# Mutating a minibinder against a mycobacterial DUF4142 protein

The target is a DUF4142 domain-containing protein from Mycobacterium.

Target sequence: MIKQAIVGAAVVLIVTGCSPQKHASGGGTTTTTSHTQAVRGWVQLTQDHMQDLGIAMGKATFAIGSRDNAALGAACHEGHDAASFLQGHMPSPNKELTDALQASLDDFDAASHFCVAAVEDNDPNEARHAGEFMNSAEGHLTTATAIRDRIVNGPG

Starting binder: SVKEKFKELEKQFFSNQRKVVKYFLKPGKVEDVSDEEAEELEKLGKEMIKSTKEVYKAQREEDKKKNQ

Computed backbone of the complex, before any changes:
């Protein structure tokens, strides 16, 4: 009974700051579950931007196959915008996830700038740089995805 | 289960992304892509767009049920 008044104040702060999720205590009770739920909430909050990034990569792939340089440039702009929106949600609630995903986003940003420049300049060297940064971004994204899956799907 | 479906789609996404990176690593312009490469890339791009949309549509529908 008495703990409920104190917990209520802490729960209000947690709910106000993080999302509409309830926990028995902000300070202690289910810290592993609370962390997992914070990461799940963050993943759900960012999933629209992750979808946009995946769609942009698919559009870029289609544009290369169609030999459509203007469509490729547009898709690279879409990928840049999705990465920028994801950047606006950084950091995640988990430091290890943040570090891997930040490295991926930095490489996606570089790849997107080189892609746009390669399209504008019709320049194979800038296209190669875009590919190099995309390859690095993909490696970091694979790492970030493995970290996320471990946190949200791992043993409780 | 939904987790197994997401795992399979993530594997497919990264496999497709590595194929895309391979083409970006080739020096050249989009018009230098061979007819065979062009056909594969159009197919791959459509698959990436479609499966991305399907995964996140299903996830949003599930999230709505949980959040009602």
């Amino acid at each position: 009974m008495i703990k409920q008044a104190i917990v209520g104040a802490a729960v209000v702060l947690i709910v106000t700051g993080c999302s509409p999720q309830k926990h028995a205590s902000g300070g202690g009770t289910t810290t592993t579950t609370s962390h997992t739920q914070a990461v799940r909430g963050w993943v759900q909050l960012t999933q629209d931007h992750m979808q946009d990034l995946g769609i942009a990569m698919g559009k870029a792939t289609f544009a290369i196959g169609s030999r459509d340089n203007a469509a490729l440039g547009a898709a690279c702009h879409e990928g840049h915008d999705a990465a920028s929106f994801l950047q606006g949600h950084m950091p995640s609630p988990n430091k290890e996830l943040t570090d891997a995903l930040q490295a991926s986003l930095d490489d996606f940003d570089a790849a997107s700038h080189f892609c746009v420049a390669a399209v504008e300049d019709n320049d194979p060297n800038e296209a190669r740089h875009a590919g190099e940064f995309m390859n690095s971004a993909e490696g970091h994204l694979t790492t970030a995805t493995a970290i996320r899956d471990r946190i949200v799907n791992g043993p409780g | 289960s939904v987790k197994e479906k997401f795992k399979e789609l993530e594997k497919q996404f990264f496999s497709n992304q590595r194929k895309v990176v391979k083409y970006f690593l080739k020096p050249g312009k989009v018009e230098d892509v061979s007819d065979e490469e062009a056909e594969e890339l159009e197919k791959l791009g459509k698959e990436m767009i479609k499966s991305t949309k399907e995964v996140y549509k299903a996830q949003r529908e599930e999230d709505k049920k949980k959040n009602q």

Every structure and every verdict on binding here comes from prediction, not measurement.

## F24M and Y56F

Problem: How does the starting binder respond to F24M in helix 1 and Y56F in helix 2?

Solution: The modelled interaction is about unchanged, so the starting design stays. Binder F24 rests against target I64 and G131, whereas methionine only grazes that patch in a shifted pose. Binder F56 keeps the tyrosine's contacts with target Q47 and Q51 and adds M50, suggesting that the hydroxyl is dispensable.

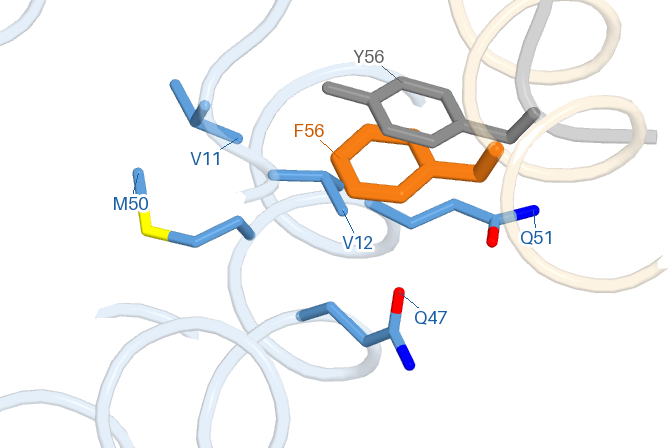
Y56F, with the old side chain in gray, the new one in orange, and target V11, V12, Q47, M50 and Q51 in blue. These views use one predicted model apiece and draw its polar contacts as dashes; the discussion ignores those that don't recur across predictions.

## E10N, T52K and Y56T

Problem: What follows from E10N in helix 1 with T52K and Y56T in helix 2?

Solution: The modelled interaction gets weaker. Binder position 10 trades a salt bridge with target R148 for a hydrogen bond to Q51. Binder K52 gains a salt bridge with target D52 but leaves G54. The small threonine at 56 loses the ring's packing against target Q47 and Q51, a loss the new polar contacts may not repay.

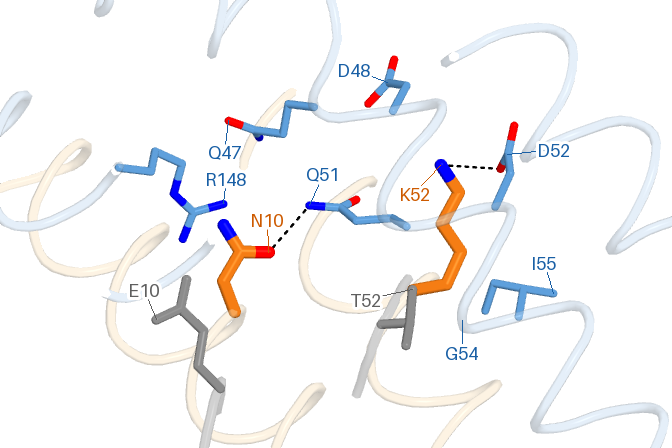
T52K and E10N with target Q47, D48, Q51, D52, G54, I55 and R148.

## E42K and Q59E

Problem: What do two charge changes in helix 2, E42K and Q59E, do?

Solution: They strengthen the modelled interaction, and this candidate becomes the best design so far. Binder Q59 only brushes target Q47, but in the shifted pose glutamate hydrogen-bonds to it and also meets target A10, L13 and I14. Binder K42 stays against target F62 and G65 while giving up a hydrogen bond to S66. The added contacts point to Q59E, though neither mutation is tested alone.

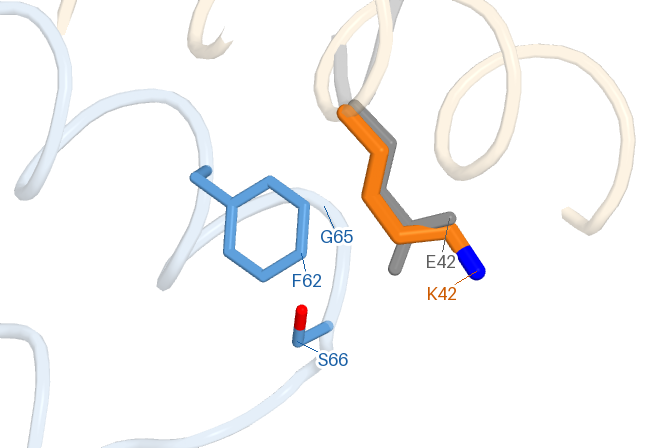
E42K beside target F62, G65 and S66.

## E10L and V30N

Problem: How does a candidate with E10L in helix 1 and V30N in the loop compare?

Solution: The pair is computed to be unfavorable and is dropped. As the pose moves, binder position 10 swaps target V11 for T142 and T145. Binder V30 lies against target R67, while asparagine finds no lasting partner, so the loop may need a nonpolar group here.

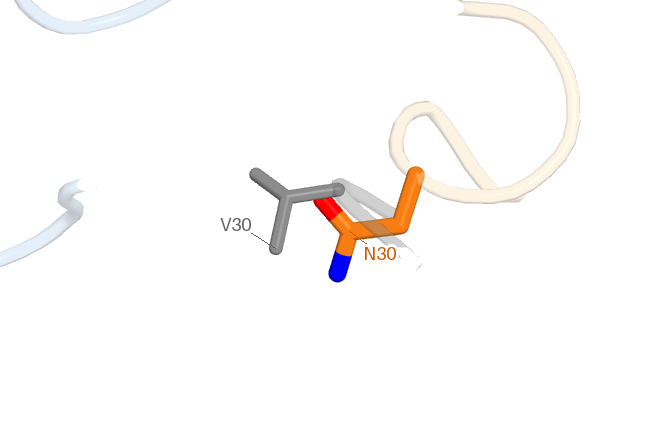
V30N, with the old binder laid onto the new pose and no target residue near enough to draw.

## K42Y and D63N

Problem: What happens when helix 2 takes K42Y and D63N?

Solution: The modelled interaction gets much weaker. Binder Y42 touches target F62 and G65 just as lysine does. Binder D63 hydrogen-bonds to target Q44 and Q47, but asparagine scarcely reaches Q47. Those lost bonds may contribute, although the contacts do not fully explain so large a drop.

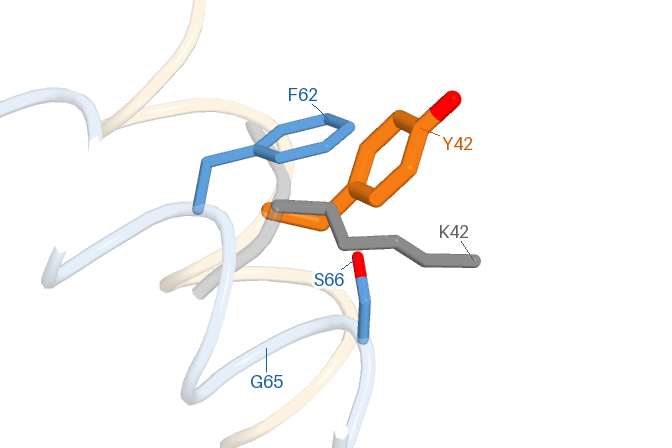
K42Y beside target F62, G65 and S66.

## V33D and R60Y

Problem: What is the effect of V33D in the loop with R60Y in helix 2?

Solution: This candidate is computed to be strongly unfavorable. Binder position 33 keeps its hydrogen bond to target R67, which runs through the backbone. Tyrosine at 60, however, loses the arginine's salt bridge with target D48 and hydrogen bond to Q51, and the pose shifts. Removing that charge pair is a likely cost.

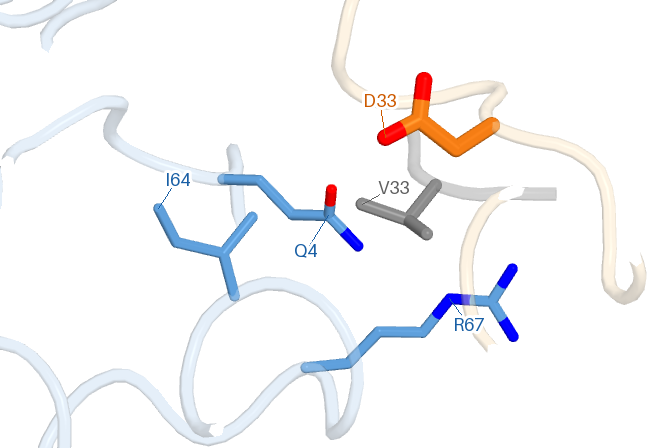
V33D with target Q4, I64 and R67.

## G28V, L41S and G45L

Problem: How does the binder fare with G28V in the loop plus L41S and G45L in helix 2?

Solution: Its modelled interaction is far weaker, and it cannot be placed reliably on the target. Beforehand, binder L41 covers target T61, I64 and G65, and binder G45 sits near target G58, T61 and F62. Serine plausibly strips away nonpolar packing while leucine at 45 crowds the target helix, but there are no trustworthy new contacts to confirm either idea.

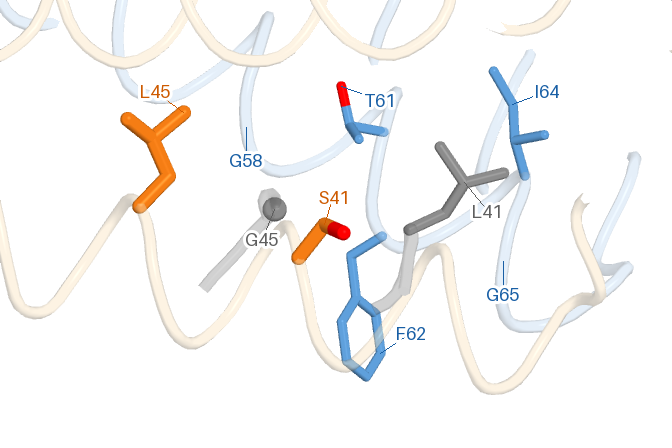
L41S and G45L laid onto the earlier design's pose, with target G58, T61, F62, I64 and G65.

## V20N and L25Y

Problem: What comes of putting V20N and L25Y into helix 1?

Solution: The modelled interaction weakens. Binder V20 contacts target M57 and T61, and binder L25 contacts target I64, C115 and A127. In the altered pose neither replacement holds on to the target. These largely nonpolar patches appear to suit aliphatic side chains better than an amide or a bulky phenol.

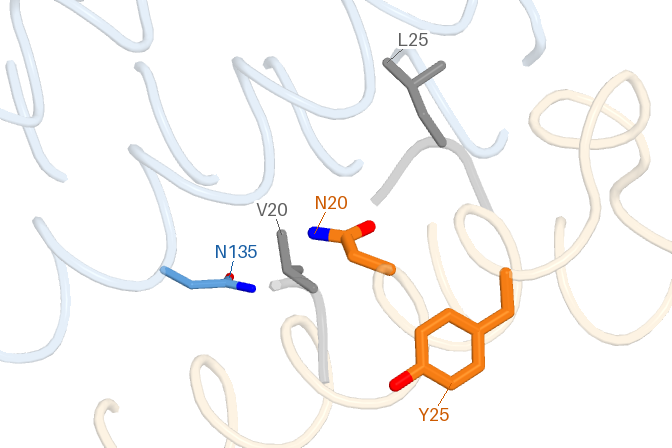
L25Y and V20N with target N135, the old binder laid onto the new pose.

## Q17L and A58V

Problem: Where do Q17L in helix 1 and A58V in helix 2 lead?

Solution: They lead to a weaker modelled interaction. Binder L17 settles against target M57 and E138, where glutamine only skims E138 and L141. Position 58 stays out of contact. The pose shifts, and binder V20, V21 and F24 lose target M57, E138 and M134 respectively, which may outweigh the gains.

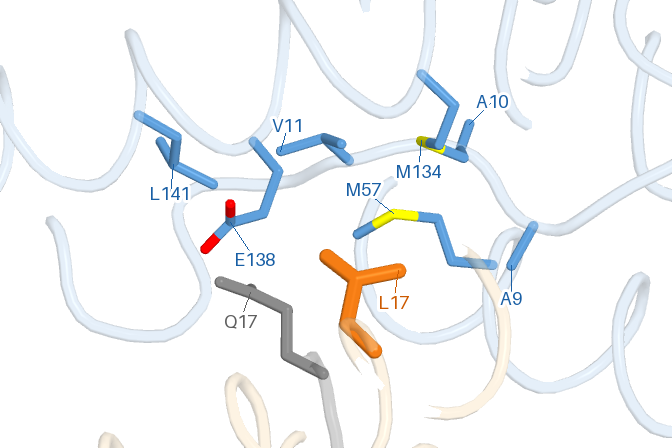
Q17L with target A9, A10, V11, M57, M134, E138 and L141.

## V20I and K42R

Problem: What do the conservative mutations V20I in helix 1 and K42R in helix 2 bring?

Solution: Together they are computed to be unfavorable. Binder I20 keeps target T61 but loses M57, and binder L44 also leaves target T61. Arginine at 42 retains the lysine's packing and adds a hydrogen bond to the backbone of target G65. With further gains along helix 1, the contacts give no clear explanation.

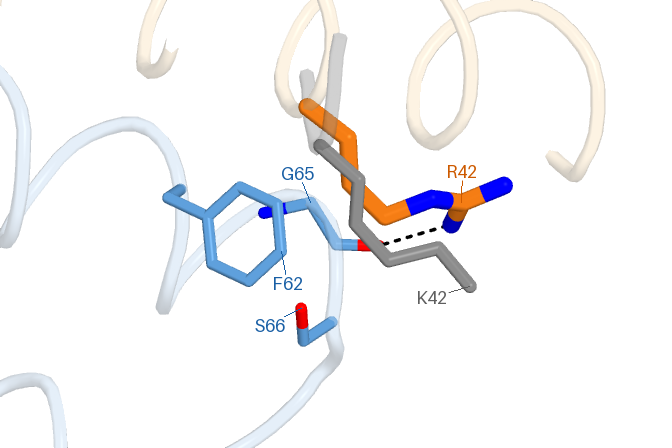
K42R beside target F62, G65 and S66.

## Q17S, V20S and K29Y

Problem: How do Q17S and V20S in helix 1 combine with K29Y in the loop?

Solution: The modelled interaction loses strength. Binder S17 touches target E138, while binder S20 keeps target T61 without reaching M57. Binder position 29 moves from target N122 and P124 to A127, and its neighbor V30 lets go of target R67. Less nonpolar surface and a displaced loop could both matter.

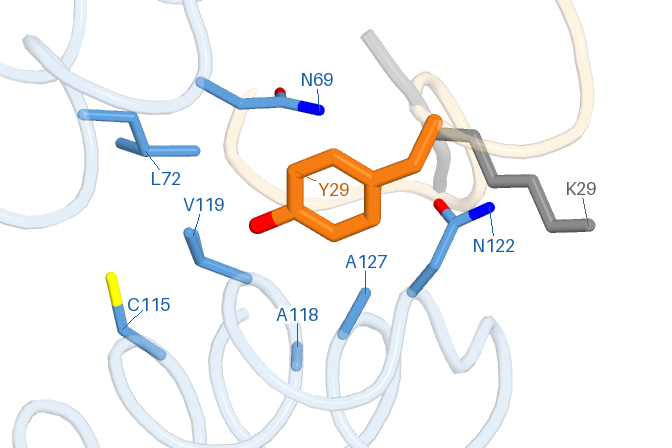
K29Y with target N69, L72, C115, A118, V119, N122 and A127.

## Q17Y and V21R

Problem: What if helix 1 carries two larger side chains, through Q17Y and V21R?

Solution: The change is computed to be unfavorable. Binder Y17 lies against target M57, M134 and E138 and hydrogen-bonds to the M134 backbone. Yet arginine at 21 replaces the valine's packing on target M134, N135 and E138 with only a hydrogen bond to N135. A compact nonpolar residue probably fits that spot better.

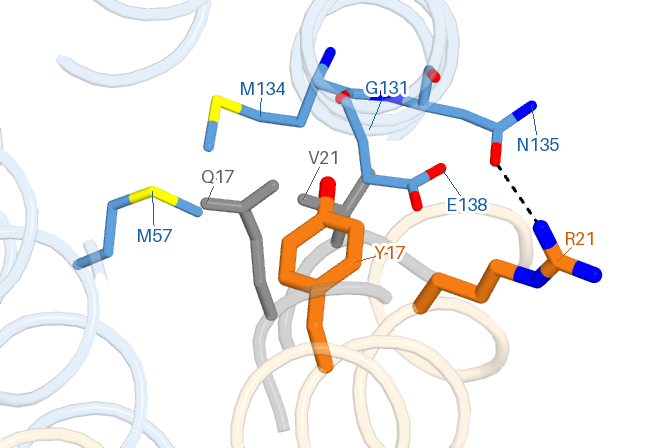
Q17Y and V21R with target M57, G131, M134, N135 and E138, the old binder laid onto the new pose.

## V21Y and K42Y

Problem: What results from a new tyrosine in each helix, V21Y and K42Y?

Solution: The result is a much weaker modelled interaction. Of the valine's partners, binder Y21 keeps only target N135, and binder Y42 keeps target F62 but loses G65. The pose shifts, perhaps because the rings are too bulky for helices lying so close together.

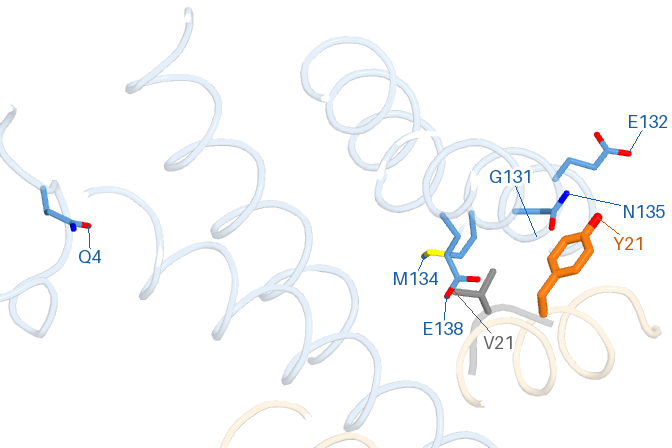
V21Y with target Q4, G131, E132, M134, N135 and E138.

## V55Y and D63I

Problem: How does the design respond to V55Y and D63I in helix 2?

Solution: The modelled interaction gets stronger, and both mutations join E42K and Q59E in the best design so far. Binder V55 has no stable partner, whereas tyrosine reaches target T145 and hydrogen-bonds to D149. Binder I63 gives up the aspartate's hydrogen bonds but packs against target V43, Q44 and V152, a possible compensation that asparagine lacks. In the adjusted pose, binder E59 also forms a salt bridge with target R148.

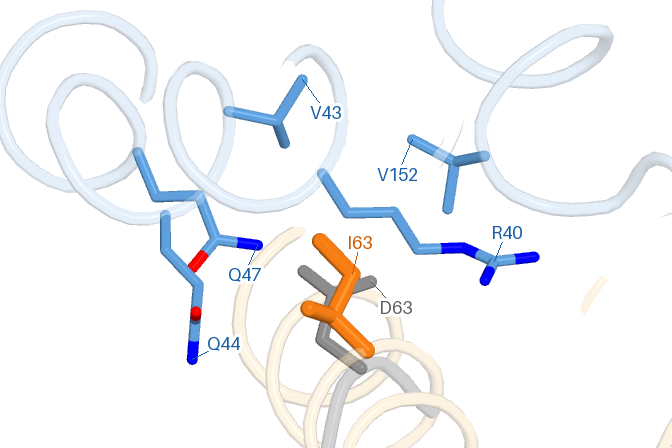
D63I with target R40, V43, Q44, Q47 and V152, the old binder laid onto the new pose.

## P27I and Y56I

Problem: What follows from P27I in the loop and Y56I in helix 2?

Solution: This candidate is computed to be unfavorable and is set aside. Binder I27 only grazes target A127, where proline has no lasting contact. Binder I56 keeps target Q51 but exchanges M50 for Q47, and binder Y55 slips off target T145. Taken with the phenylalanine and threonine candidates, this suggests that position 56 prefers an aromatic ring.

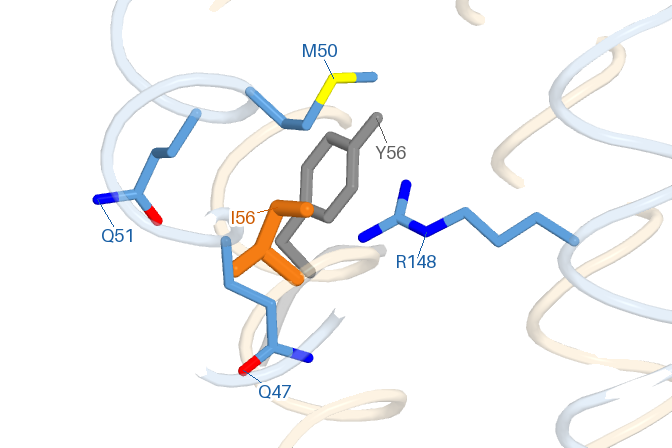
Y56I with target Q47, M50, Q51 and R148.

## L25K, V33Q and K42S

Problem: What do L25K in helix 1, V33Q in the loop and K42S in helix 2 do together?

Solution: They weaken the modelled interaction sharply. Lysine at 25 loses the leucine's contacts with target G131, E132 and N135, and serine at 42 keeps target F62 but not G65. Binder position 33 retains its backbone bond to target R67. Binder Q17, V20 and V21 also shed contacts, so helix 1 may be less well seated.

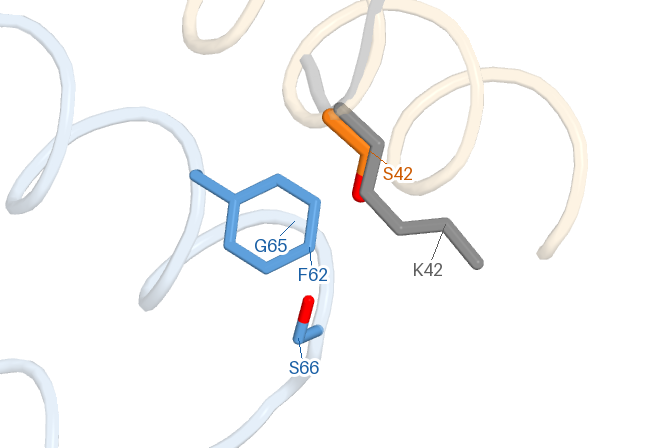
K42S beside target F62, G65 and S66.

## F6Y, E62L and K66L

Problem: How does a candidate with F6Y in helix 1 plus E62L and K66L in helix 2 compare?

Solution: It is computed to be favorable, and all three mutations are kept. Binder Y6 stays against target D149 and adds hydrogen bonds to R148 and D149. Leucine at 66 removes a positive charge beside target R40, packs against R40 and V152, and makes a backbone hydrogen bond to R40. Binder position 62 hardly touches target N153 before or after. The new bonds and relieved repulsion are plausible causes, though their shares cannot be separated.

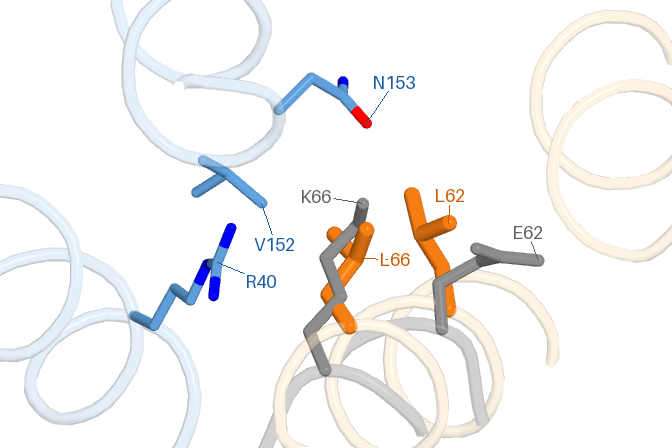
K66L and E62L with target R40, V152 and N153.

## What this target wants from a binder

The overall best design carries F6Y, E42K, V55Y, Q59E, E62L, D63I and K66L, and its modelled interaction is far stronger than that of the starting binder.

Final sequence: SVKEKYKELEKQFFSNQRKVVKYFLKPGKVEDVSDEEAEELKKLGKEMIKSTKEYYKAERELIKKLNQ

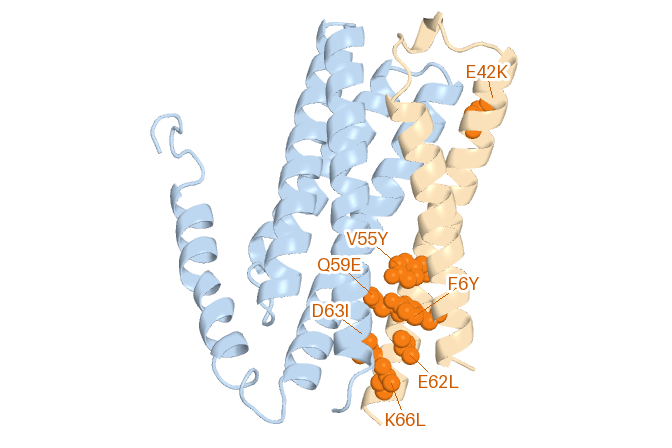
The final complex, with the target in pale blue, the binder in pale orange, and side chains that differ from the start as orange spheres.

The predictions favor a closely fitted nonpolar core. On helix 1, this means small valines at 20 and 21 with F14, F24 and L25, facing target T61, I64 and the stretch from E132 to T145. On helix 2, binder L41, M48 and I49 cover the target helix from G54 to G65, with glycine retained at 45 and lysine at 42. Around the loop, the binder holds target R67 through V30, the backbone of residues 33 and 34, and a salt bridge from D35.

Toward the binder's termini, the predictions favor matched polar groups: tyrosines at 6 and 55 and glutamate at 59 around target R148, and arginine at 60 opposite target D48. They also favor an aromatic ring at 56 against target M50 and Q51, and aliphatic residues at 63 and 66 near target R40, V43 and V152.

Because mutations always come in groups, the lessons for single positions remain inferences. With that caution, the predictions argue against polar or larger residues at 20 and 21, replacing the leucines at 25 and 41, adding bulk at 45, placing tyrosine at 42, removing the charge at 60, and leaving a positive charge beside target R40.